Researcher: The target is a NAC domain-containing protein from Mesangiospermae.

Target sequence: MMESSVPPGFRFHPTDEELVGYYLRKKVASQKIDLDVITDIDLYRIEPWDLQAERCRIGYEEQKEWYFFSHKDKKYPTGTRTNRATMAGFWKATGRDKAVYDNKSKLIGMRKTLVFYKGRAPNGHKTDWIMHEYRLESDDNRPPQASTHIISIFN

Starting minibinder: GIEEIVEAIAANFDAKKDAEIIYEALKQLSEEERAELKEFLRENLSIDEFLELFNEIYNLYDEDNQ

Modeller: All structures and effects on binding here are computed rather than measured, with each verdict resting on how a structure predictor rates the interface.

Researcher: What does I47H do in the binder's fourth helix?

Modeller: It ranks worse than the starting design. I47 rests against target E17 and E18, whereas the histidine mutant cannot be placed confidently. An aliphatic group may better suit those glutamates' carbon stems.

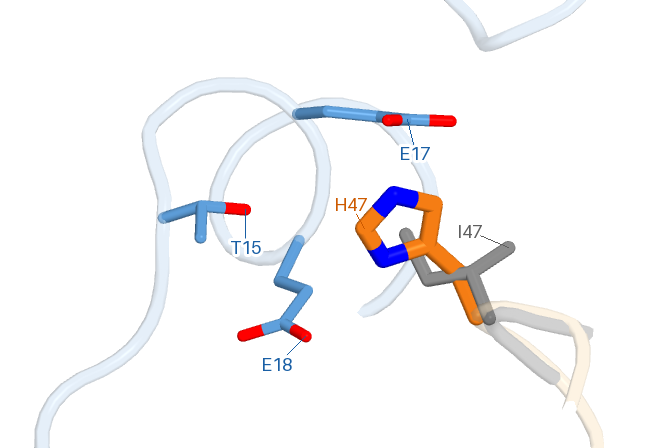
I47H overlaid on the earlier pose, with the old side chain gray, the new orange, and target T15, E17 and E18 blue. Here and below, any dashes link polar atoms that lie close in one sampled model; only those that persist from model to model count as bonds in the text.

Researcher: And R42I, in helix 3?

Modeller: Predicted affinity is lower. R42 forms a salt bridge with target E18, which uncharged isoleucine cannot do, and no reliable pose emerges.

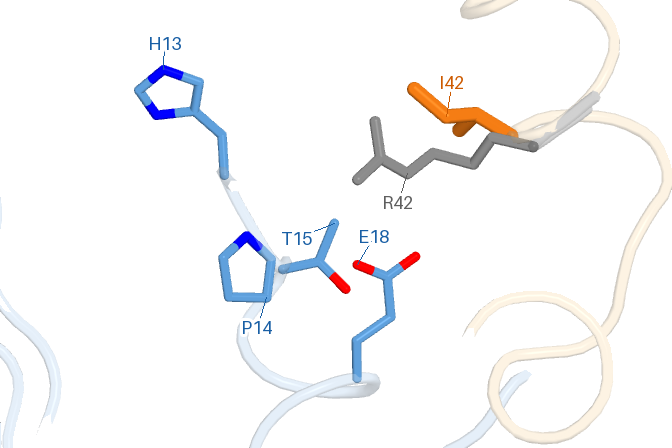
R42I on the earlier pose, beside target H13, P14, T15 and E18.

Researcher: How does L51Y fare in helix 4?

Modeller: The modelled interface deteriorates. L51 nestles among target E18, Y22 and Y23. Tyrosine may be too bulky there, though the mutant's placement is uncertain.

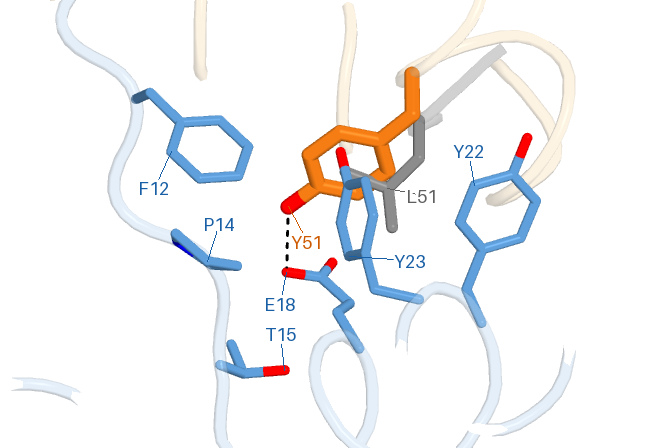
L51Y with target F12, P14, T15, E18, Y22 and Y23.

Researcher: What about E63K, near that helix's end?

Modeller: It ranks about the same, so E63 stays. Neither side chain engages the target steadily, which may explain why reversing the charge matters little, even though binder F54 gains contact with target R11.

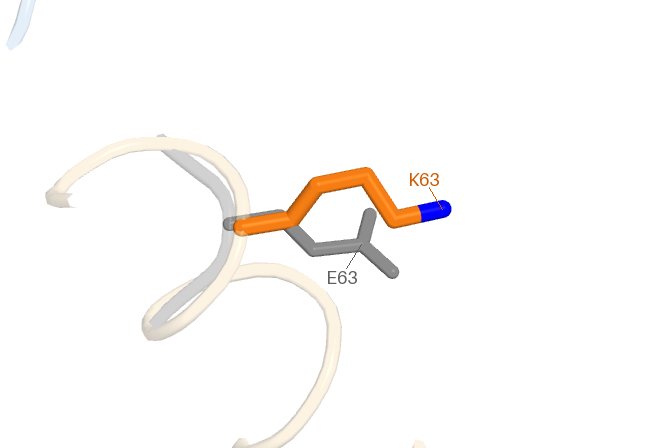
E63K with the old binder overlaid on the new pose and no target residue close enough to draw.

Researcher: What happens with R42A?

Modeller: It is inferior by the score and lacks a dependable pose. Alanine, like isoleucine, cannot pair with target E18, suggesting that the missing charge hurts both mutants.

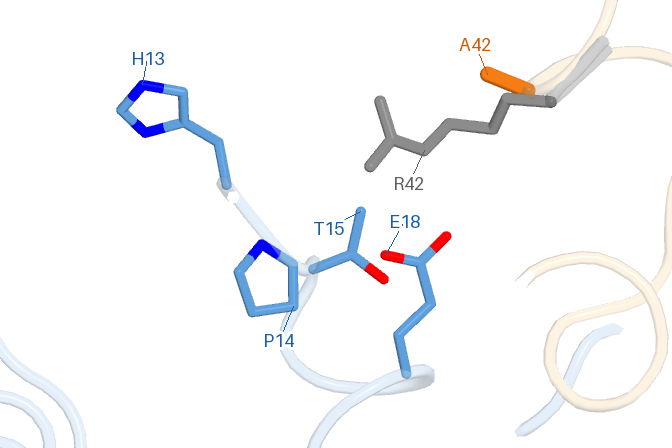
R42A on the earlier pose, beside target H13, P14, T15 and E18.

Researcher: And L51D?

Modeller: This ranks worse, with no trustworthy placement. Aspartate would bring negative charge near target E18 and offer little to target Y22 and Y23. Taken with L51Y, that suggests a preference for a medium-sized hydrophobic residue.

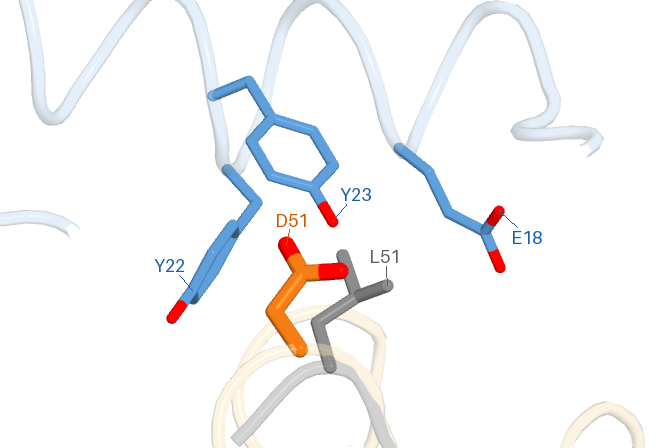
L51D on the earlier pose, beside target E18, Y22 and Y23.

Researcher: What does D62L do in helix 4?

Modeller: Predicted affinity is far higher, and this mutant becomes the incumbent. D62's salt bridge with target R57 gives way to a glancing leucine contact with target L35. Elsewhere, binder F50 gains packing against target E18, and binder Y58 against target R11. The local exchange hardly explains so large a gain; the binder may settle differently overall.

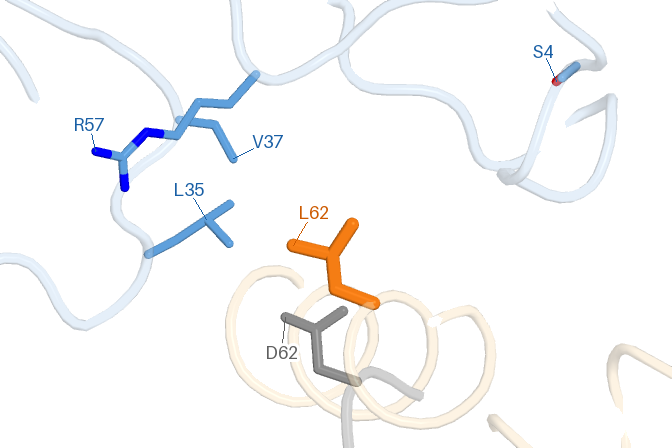
D62L with target S4, L35, V37 and R57.

Researcher: With L62 in place, what about E31K in helix 3?

Modeller: It is inferior by the score. Both side chains lie against target P8, but binder Y58 loses its contact with target R11, so the cost may be indirect.

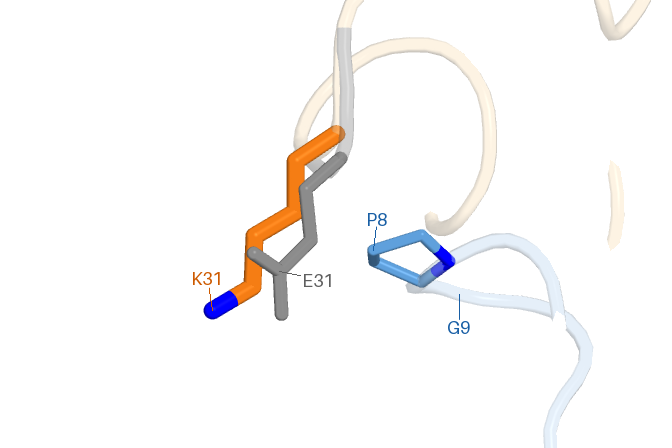
E31K with target P8 and G9.

Researcher: How does N55Y compare, in helix 4?

Modeller: It ranks far worse. N55 hydrogen-bonds to target Y23 and leans on target L35, while the mutant has no convincing pose. Tyrosine's long ring may not fit where the compact amide does.

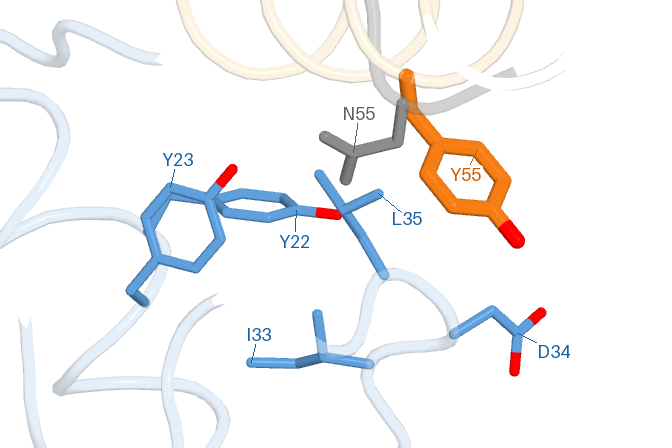
N55Y with target Y22, Y23, I33, D34 and L35.

Researcher: And Y58R, a helical turn along?

Modeller: The modelled interface deteriorates sharply. Y58 contacts target V6, R11, F12, L35 and I58, and hydrogen-bonds to F12's backbone. Arginine instead meets target S5, V6 and V37, and binder N59 loses its hydrogen bond to the target's D34 backbone. This largely hydrophobic patch probably accommodates a charge poorly.

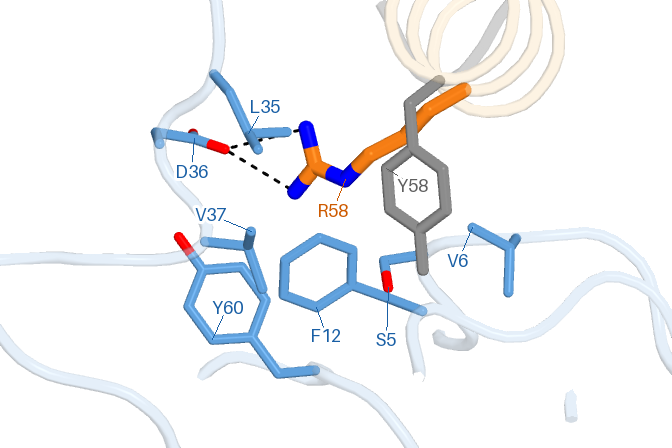
Y58R with target S5, V6, F12, L35, D36, V37 and Y60.

Researcher: What comes of E31L?

Modeller: Predicted affinity is much lower. Leucine touches target P8 just as glutamate does, so the contacts leave the drop unexplained.

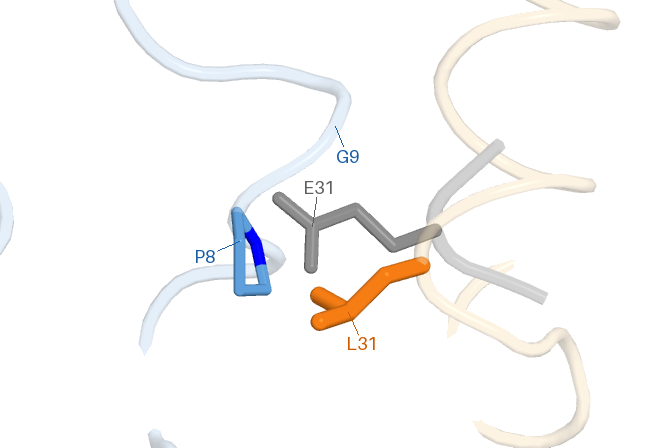
E31L with target P8 and G9.

Researcher: What about L37I, in helix 3?

Modeller: It ranks worse. Neither isomer holds a steady target contact. Binder K16 gains a salt bridge to target D34, and binder A35 and L41 gain packing with target G9 and F10 respectively, but binder Y58 loses target R11. Isoleucine's branching near the backbone might shift the helix.

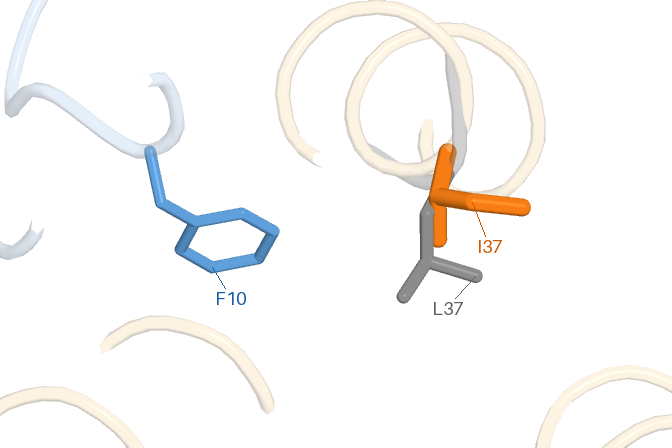
L37I with target F10.

Researcher: And R34Q, in the same helix?

Modeller: The modelled interface improves, making D62L+R34Q the incumbent. Arginine lies against target P7 and G9; glutamine keeps the G9 contact and hydrogen-bonds to its backbone, which glycine leaves accessible. That bond plausibly helps, though other contacts move too. Binder Y23 and Y58 gain target F10, and binder L26 gains target G9, while binder K38 loses target F10 and binder Y61 loses target S5.

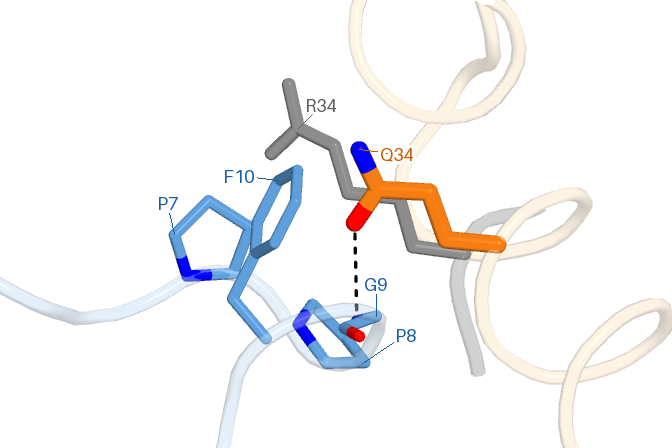
R34Q with target P7, P8, G9 and F10.

Researcher: How does F54W do in helix 4?

Modeller: It is inferior by the score. In the incumbent, F54 only grazes target G9. Tryptophan reaches target F10 and F12, while binder L26 loses target G9. The larger ring may disturb neighbouring packing despite touching more itself.

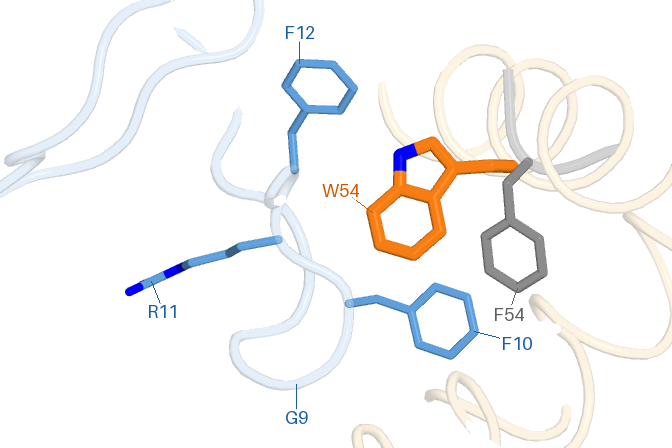
F54W with target G9, F10, R11 and F12.

Researcher: What does Y58M give?

Modeller: Predicted affinity is about unchanged, and Y58 stays. Tyrosine here contacts target F10, R11, F12 and L35, and hydrogen-bonds to R11's backbone. Methionine lacks that bond and sits against target V6, L35 and I58, while other contacts around the target's P7 to F10 loop rearrange. Set beside Y58R, this suggests that hydrophobic packing matters more than the ring or hydroxyl.

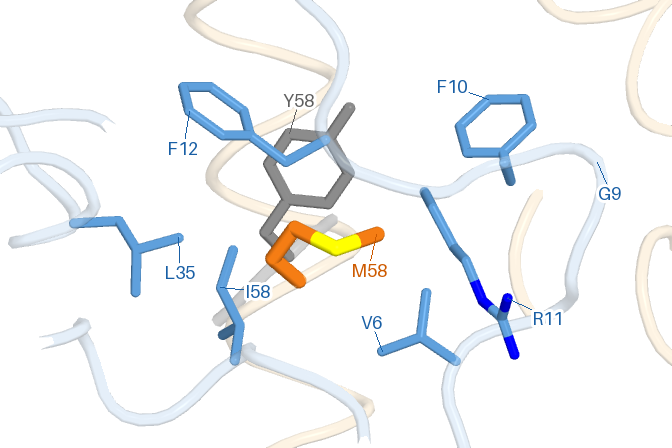
Y58M with target V6, G9, F10, R11, F12, L35 and I58.

Researcher: And N55H?

Modeller: It is superior by the score and joins the incumbent. Histidine preserves asparagine's hydrogen bond to target Y23 and contact with target L35, adding packing against target Y22 and Y23. Its small polar ring seems to fit where tyrosine's may not. Elsewhere, binder L26 and Q34 pick up target P7, and contacts around target G9 and F10 shift.

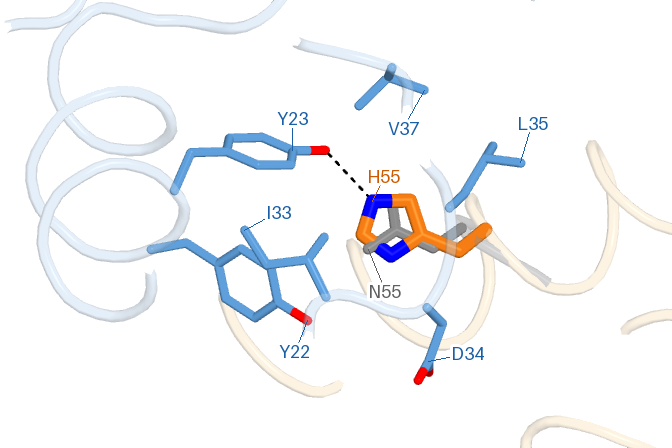
N55H with target Y22, Y23, I33, D34, L35 and V37.

Researcher: What is the effect of E31P?

Modeller: The ranking barely moves, so E31 remains. Glutamate's packing against target P8 becomes a light brush with P8 and G9, and binder N65 loses its hydrogen bond to target S4. Negative charge therefore seems dispensable here, despite the lysine and leucine results.

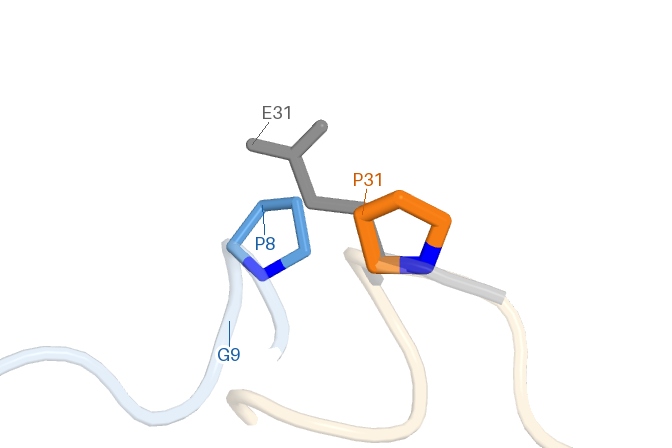
E31P with target P8 and G9.

Researcher: How about I47Y?

Modeller: The modelled interface deteriorates. Tyrosine keeps target E18 but trades target E17 for G21 and Y22. Binder Y58 also loses target I58, and binder N65 its bond to target S4. As with histidine, a ring may sit less well here than isoleucine.

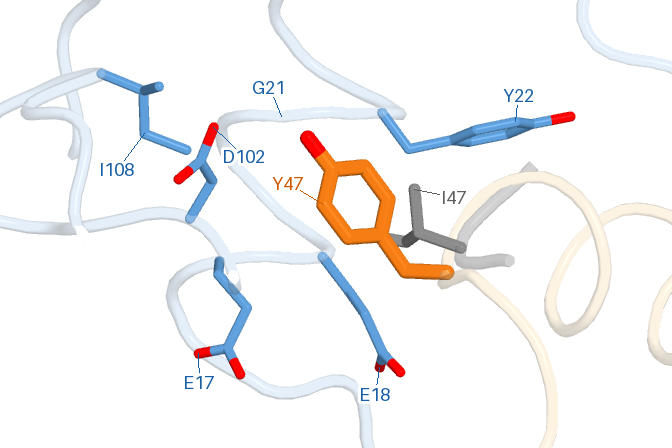
I47Y with target E17, E18, G21, Y22, D102 and I108.

Researcher: And E4A, in helix 1?

Modeller: It is roughly level by the score and is not kept. Neither residue makes lasting contact with the target. Binder Y61 loses target S5 and binder N65 its bond to target S4, apparently at little cost.

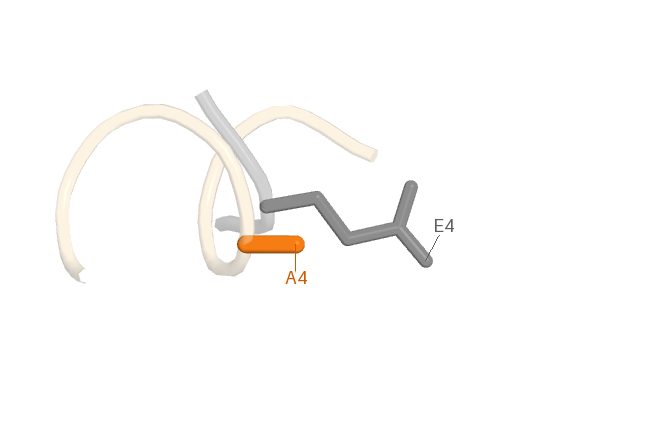
E4A, with no target residue close enough to draw.

Researcher: Which design is best overall?

Modeller: The one carrying R34Q+N55H+D62L, which ranks far better than the start and has a confidently predicted interface.

Its sequence: GIEEIVEAIAANFDAKKDAEIIYEALKQLSEEEQAELKEFLRENLSIDEFLELFHEIYNLYLEDNQ

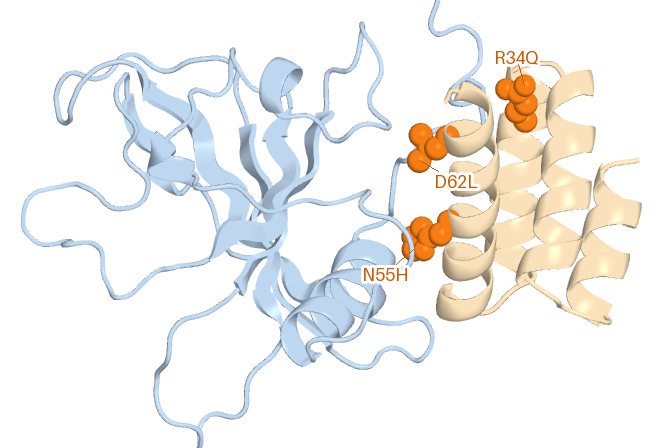
The whole final complex, with the target pale blue, the binder pale orange and the R34Q+N55H+D62L side chains as orange spheres.

Researcher: What does this target want from a binder?

Modeller: The predictions favor a hydrophobic face on helix 4, edged with polar contacts. Against the target helix bearing E17, E18, Y22 and Y23, they prefer aliphatic binder residues at 47 and 51, arginine at 42 to pair with target E18, and a compact hydrogen-bonding ring at 55. Binder D48 also pairs with target R25, though no mutant tests it.

Against the target's loops, they favor glutamine at binder position 34 for the backbone of target G9, phenylalanine over tryptophan at 54, and tyrosine or methionine at 58. Leucine at 62, which ends up against target I58, is preferred even to a salt-bridging aspartate.

On the binder, the predictions argue against histidine or tyrosine at 47, tyrosine at 51 or 55, aspartate at 51, arginine at 58 and removing the charge at 42. They also disfavor lysine or leucine at 31 and isoleucine at 37, for reasons the contacts leave unclear.